The target is an acyltransferase from Acidimicrobiia bacterium.

Target sequence: MVTRPASCHPAVASTDVLWRERPADTLLHRLRAAAVRGLGEAVHISRRIACEAAAIGPSTRRGRRFGAMGEASVICFPPAAIFNERFIEIGDDTLVGPLVTLSVGMVADQQMLTPSVLRIGNRCVIGRASAIVAHLSIDIGDDVWTGHHVYITDQNHDVRDVTVPIGRQWMTERPVSIGEGSWLGHGVVVLPGARLGRHVVIGANSVVSGEIPDYSLAAGNPARIIRSHAPE

Starting nanobody, numbered sequentially: QVQLQESGGGLVQAGGSLRLSCAASGTTFDILAAGWYRQAPGKEREFVATIRIDDVTNYADSVKGRFTISRDNAKNTVYLQMNSLKPEDTAVYYCAVKFDYLPYKIYWGQGTQVTVSS

The predicted pose of the binder on its target:
Amino acid sequence: MVTRPASCHPAVASTDVLWRERPADTLLHRLRAAAVRGLGEAVHISRRIACEAAAIGPSTRRGRRFGAMGEASVICFPPAAIFNERFIEIGDDTLVGPLVTLSVGMVADQQMLTPSVLRIGNRCVIGRASAIVAHLSIDIGDDVWTGHHVYITDQNHDVRDVTVPIGRQWMTERPVSIGEGSWLGHGVVVLPGARLGRHVVIGANSVVSGEIPDYSLAAGNPARIIRSHAPE
Amino acid sequence: QVQLQESGGGLVQAGGSLRLSCAASGTTFDILAAGWYRQAPGKEREFVATIRIDDVTNYADSVKGRFTISRDNAKNTVYLQMNSLKPEDTAVYYCAVKFDYLPYKIYWGQGTQVTVSS
Repeated sequence: MVTRPASCHPAVASTDVLWRERPADTLLHRLRAAAVRGLGEAVHISRRIACEAAAIGPSTRRGRRFGAMGEASVICFPPAAIFNERFIEIGDDTLVGPLVTLSVGMVADQQMLTPSVLRIGNRCVIGRASAIVAHLSIDIGDDVWTGHHVYITDQNHDVRDVTVPIGRQWMTERPVSIGEGSWLGHGVVVLPGARLGRHVVIGANSVVSGEIPDYSLAAGNPARIIRSHAPE
Repeated sequence: QVQLQESGGGLVQAGGSLRLSCAASGTTFDILAAGWYRQAPGKEREFVATIRIDDVTNYADSVKGRFTISRDNAKNTVYLQMNSLKPEDTAVYYCAVKFDYLPYKIYWGQGTQVTVSS
């Protein structure tokens, strides 16, 4: 096994220079290395500033498209897919990580029956690269936190017409609710009809489709209740 | 073919009551969610009330405490009880229904006129 020097690019590290004598440490080499480090720092600072400037908040143009977006709430740049925002309500002090999908309906500008379809409460954290895809009703209570890559949906595909590919047939939408103070581990999937109570913990990479009582720890695919942490 | 038949509109004096009905026919699927919208002349259609299959209701602020939405699943019918009517409630009232099975399709009635005289 051949070890390579620390590098962000394998092709740069593919030479035999590390197994042999290194170039002389000249003043010109040191000056170039410092300049490269300075450029790298400038890039990181510029990216941070751009991400802060492009974030969606209640006073931004995109934030005002939401049915509601409370004070101090932010959707980090870049978003994945966010559309039909007028049917989305977000409370106060809620953080939505980057690369998150918040969507209502199947297509942009789709008319929805109810004025609110997706509700996210106060002081929530939606982890990066998660997706919340609502068609009927998804209600997320206050103080709900998720890990990364969480998927929540209230719609599925139907299988009853065997003459039609499954991707072209749609199943009954069923409401989803997640009670206040709950924690969803990384990679959790919440399926249509799931009803999670207050102060629930769902273990990483679990799939939840049923009722989970208040103060429960559940995990697995399909998720099962492992224990209760309810006060006596 | 799905059809929505609205009824119960008409002329009423301020402070009076009306009950609107919306009966769905031409389908065997259950009502997943239903609602009432209204449109006054020269204005955009506005939300009035909705009810979901789990009986969660929502109301516009302007009608809370005066209007009640309900349903009768056996008759595939949705109702809007309108009490303490005001001249501002004068509009064409439209029933809207979302059925189990066709989740993104909303069916609309043709509307029923409600006129509240002062």

All structures and binding changes described here are computed predictions, not measurements.

The first trial combines T50V in CDR2 with Y101V and Y104I in CDR3, and its predicted binding falls far below the starting design's. Originally, binder Thr50 packs against target Thr114, Tyr101 grazes target Trp170 and Thr172, and Tyr104 rests on target Met106 and Trp170. The variant has no reliable pose, so no single edit can be blamed.

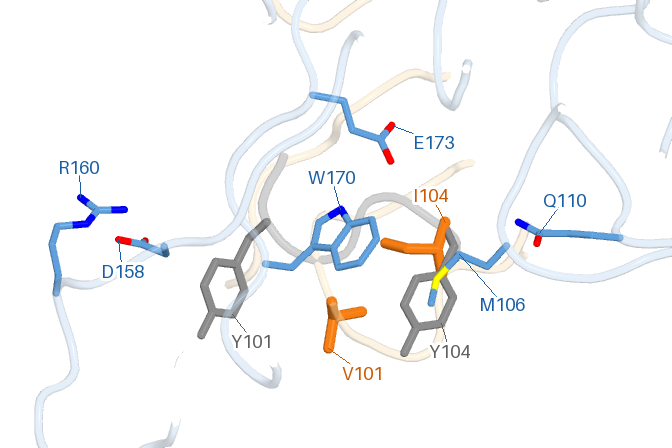
Y104I and Y101V near target Met106, Arg160 and Trp170, with old side chains gray, new ones orange and target residues blue. The close-ups each come from a single predicted structure, whose polar contacts are dashed; the discussion ignores those that don't recur across predictions.

Following G35I in CDR1 with K98S and Y101Q in CDR3, the target is expected to be bound far more weakly. Binder Gly35 lies near target Leu113, while Lys98 hydrogen-bonds to the backbone of target His135 and forms a salt bridge with Glu173. Serine cannot supply that charge, one possible reason why no dependable pose emerges.

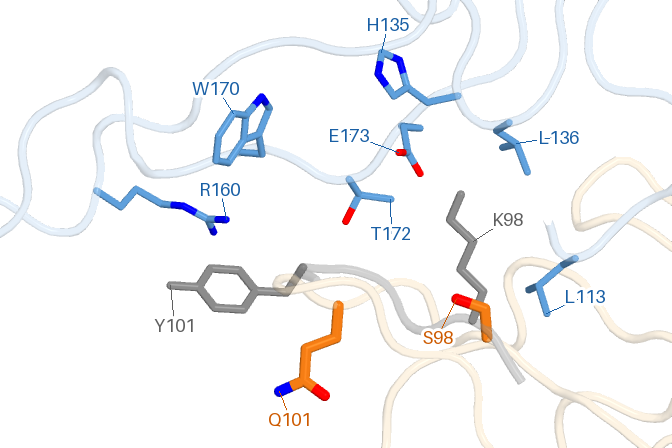
K98S and Y101Q near target His135, Thr172 and Glu173.

The variant with R52D in CDR2 and A96P and D100E in CDR3 shows no predicted gain or loss. Binder position 52 gives up its hydrogen bond to target Ser137 but removes a positive charge near Arg195. Binder Pro96 packs more closely on target Leu113, while Glu100 loses the hydrogen bond to target Thr172. These effects may cancel, and the starting sequence remains the working design.

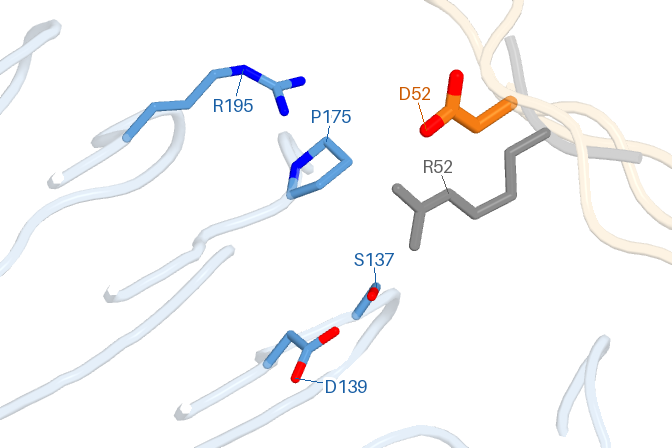
R52D near target Ser137, Pro175 and Arg195.

According to the prediction, L32F makes the binder far worse at holding the target. Leu32 in CDR1 packs against target Leu136, whereas the phenylalanine variant finds no convincing pose. Both side chains are hydrophobic, so the larger, rigid ring probably fits poorly.

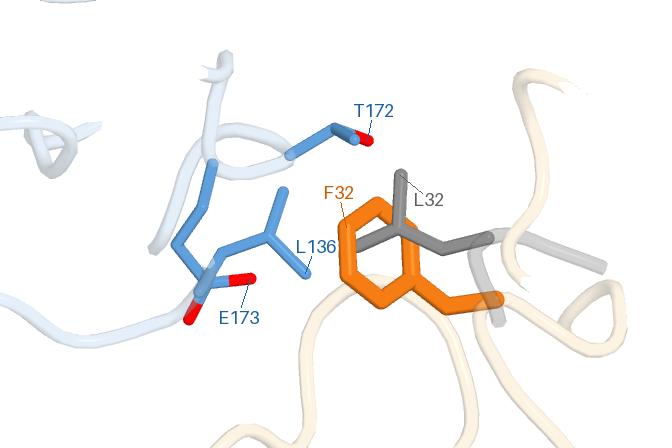
L32F near target Leu136, Thr172 and Glu173.

The next trial, A34K in CDR1, severely hurts modelled binding. Binder Ala34 only brushes target Leu113, and lysine leaves the complex without a reliable pose. A long, charged side chain is likely hard to accommodate here.

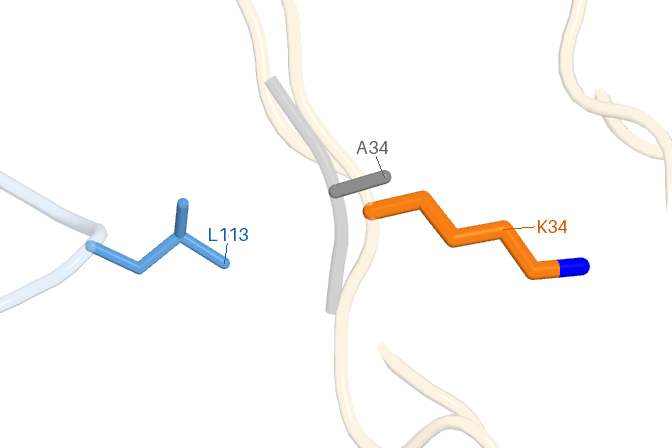
A34K near target Leu113.

The variant combining A33V in CDR1 with K98R and Y104L in CDR3 is predicted to outperform the working design, and replaces it. Binder Val33 packs on target Leu113, which alanine only skimmed. Arg98 preserves the bonds to target His135 and Glu173, and Leu104 keeps target Met106 but releases Trp170. Binder Tyr101 also gains contacts with target Arg160 and Met171. Closer hydrophobic packing may help, though no edit is isolated.

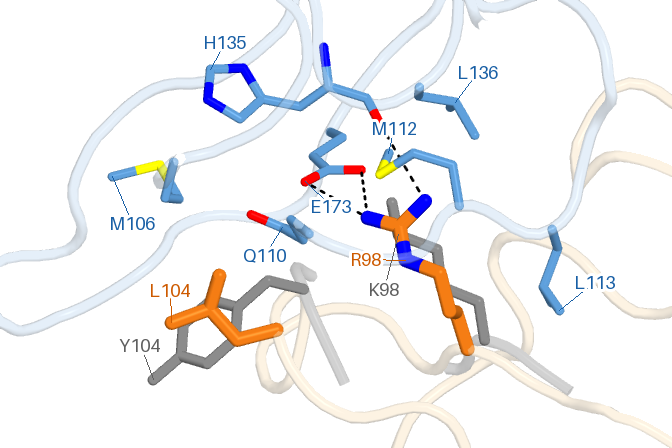
K98R and Y104L near target Met106, His135 and Glu173.

Following K105Q in CDR3, the target is expected to be bound better, and the edit is carried forward. Neither side chain makes steady contact with the target. Neighbouring Leu104, however, gains packing on target Gly105, Gln110 and His135, while binder Tyr101 loses its hydrogen bond to target Arg160. The benefit appears indirect, perhaps through how the loop settles.

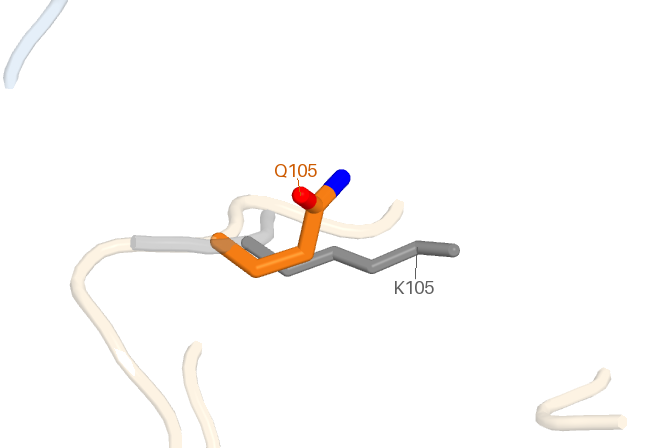
K105Q, with no target residue close enough to be drawn.

The T50I variant is dropped, with far weaker predicted binding. Thr50 in CDR2 packs on target Leu113 and Thr114, but isoleucine retains only Thr114. In CDR3, Tyr101 loses target Thr172, and Leu104 loses target Gly105 and Gln110. The added bulk or missing hydroxyl may shift how the whole binder sits.

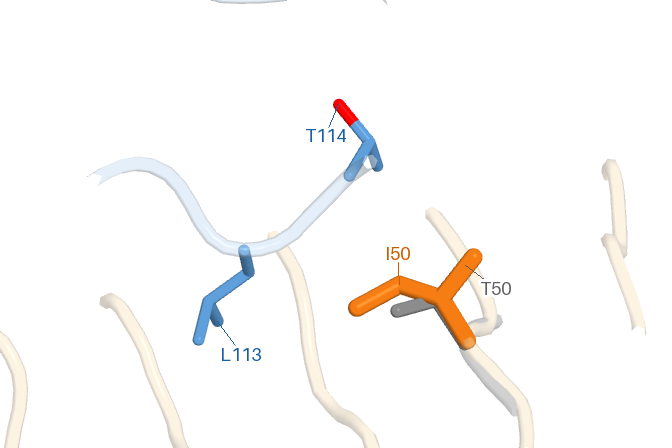
T50I near target Leu113 and Thr114.

According to the prediction, restoring three starting residues with V33A, R98K and L104Y greatly weakens the hold on the target. Binder Ala33 and Lys98 no longer pack on target Leu113, and Lys98 keeps the Glu173 salt bridge without the His135 hydrogen bond. Binder Tyr104 regains target Trp170 but loses Gly105, Gln110 and His135. A new salt bridge from binder Arg52 to target Asp139 evidently does not compensate.

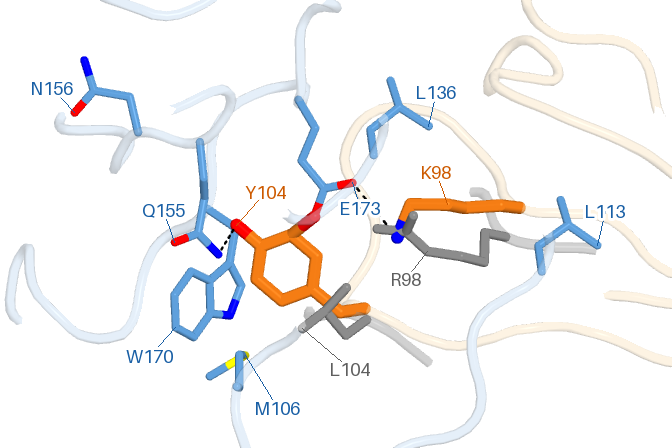
L104Y and R98K near target Met106, Trp170 and Glu173.

The next trial, D100Q, L104I and I106V in CDR3, helps modelled binding and becomes the working design. Binder Gln100 keeps the hydrogen bond to target Thr172 without aspartate's charge. Ile104 retains target Met106 and Gln110, while Val106 largely withdraws from target Gln111, Met112 and Leu113. Binder Pro103 gains packing on target Met106 and a backbone hydrogen bond to Gln110, suggesting that the edits together seat the loop better.

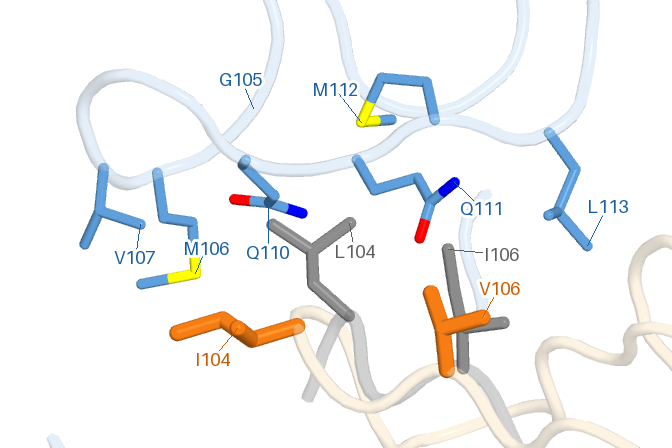
L104I and I106V near target Met106, Gln110, Gln111 and Leu113.

The variant with T50Q and R52Q in CDR2 and Y101M in CDR3 is predicted to fall far short of the working design. It replaces residues that contact three target patches: Leu113 and Thr114, Leu136 and Ser137, and Met171 and Thr172, respectively. Without a trustworthy pose, the costliest edit cannot be identified.

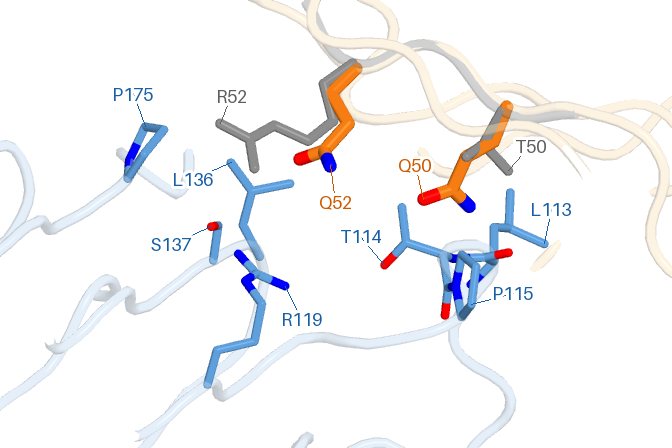
R52Q and T50Q, laid onto the working design's pose, near target Leu113, Thr114 and Ser137.

Following L32R and A34L in CDR1 with P103M in CDR3, the target is expected to be bound much more poorly. Binder Leu32 had packed on target Leu136 and Glu173, and Pro103 on target Met106 and Trp170. No reliable pose remains. Positions 32 and 34 may again resist larger residues, and losing proline could loosen the loop.

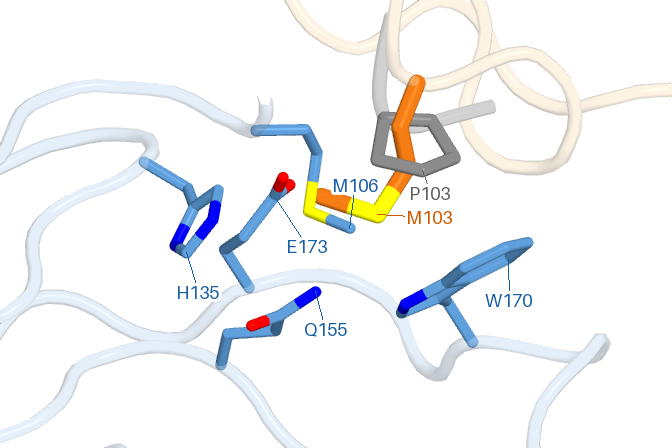
P103M near target Met106 and Trp170.

The variant with R98K, Q100D and I104Y in CDR3 is set aside, as its computed binding is far weaker. The polar bonds to target His135, Glu173 and Thr172 all survive. However, binder Lys98 and Ala96 no longer pack on target Leu113, and Tyr104 lacks isoleucine's contact with target Gln110. Polar bonds alone seem insufficient.

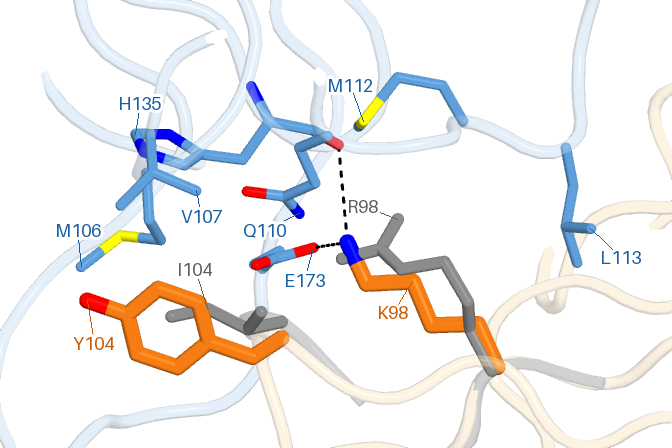
R98K and I104Y near target Met106, Gln110, Leu113 and Glu173.

According to the prediction, V33Q, T50I and I104V, one in each CDR, make the binder far worse at holding the target. All three positions keep their partners, and Gln33 adds target Leu136. Elsewhere, binder Tyr101 gains target Asp158 and Trp170, but Phe47 and Asn58 leave target Pro115, and Ala96 leaves Leu113. T50I, already unfavorable alone, is a plausible contributor.

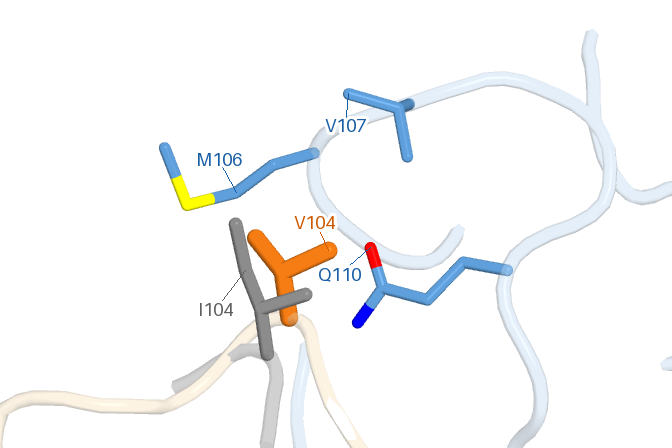
I104V near target Met106, Val107 and Gln110.

The next trial, R52F in CDR2 with V97Y and Y101N in CDR3, sharply reduces modelled binding. Binder Phe52 packs on target Thr114, Leu136 and Ser137 but cannot make arginine's hydrogen bond. Tyr97, like valine, only grazes target Leu113, and Asn101 abandons target Met171 and Thr172. Binder Leu32 also leaves target Leu136. Lost packing may matter more than the hydrogen bond, whose removal was tolerated in the R52D combination.

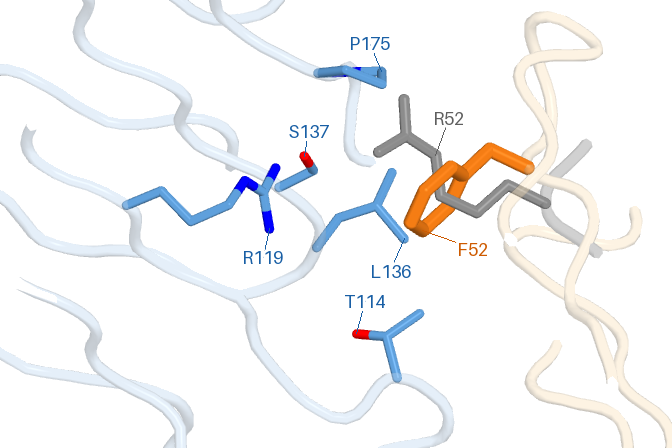
R52F near target Thr114, Leu136 and Ser137.

The best design carries A33V, K98R, D100Q, Y104I, K105Q and I106V, and its predicted binding is far better than the starting design's, with a confidently modelled interface.

Final sequence: QVQLQESGGGLVQAGGSLRLSCAASGTTFDILVAGWYRQAPGKEREFVATIRIDDVTNYADSVKGRFTISRDNAKNTVYLQMNSLKPEDTAVYYCAVRFQYLPIQVYWGQGTQVTVSS

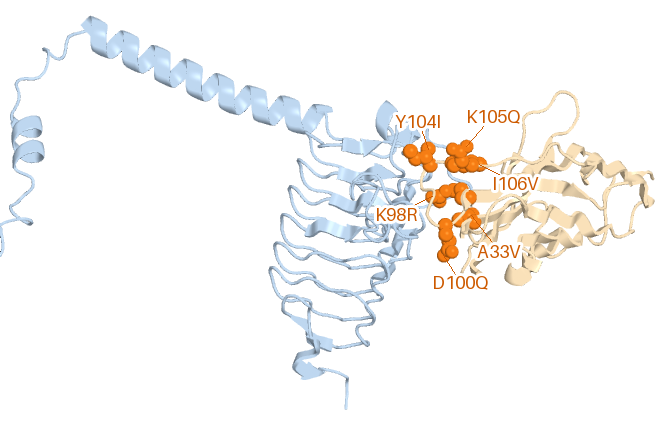
The final complex, with the target pale blue, the binder pale orange and side chains that differ from the start as orange spheres.

The predictions favor a binder that surrounds target Leu113 with Val33, Tyr37, Thr50, Ala96 and Arg98. Binder Tyr37 also hydrogen-bonds to that residue's backbone, while Phe47 and Asn58 cover target Pro115 and Leu32 meets target Leu136. The polar anchors are binder Arg98 to target His135 and Glu173, Gln100 to Thr172, Asp54 to Arg195 and Trp108 to Gln111.

In CDR3, the favored combination places Tyr101 against target Met171 and Thr172, and Pro103 and an aliphatic leucine or isoleucine at 104 against target Met106 and Gln110. Glutamine is preferred over lysine at binder position 105. Single edits argue against phenylalanine at 32, lysine at 34 and isoleucine at 50. Replacing Tyr101, or restoring Lys98 with Tyr104, is also disfavored, although that evidence comes only from combined edits.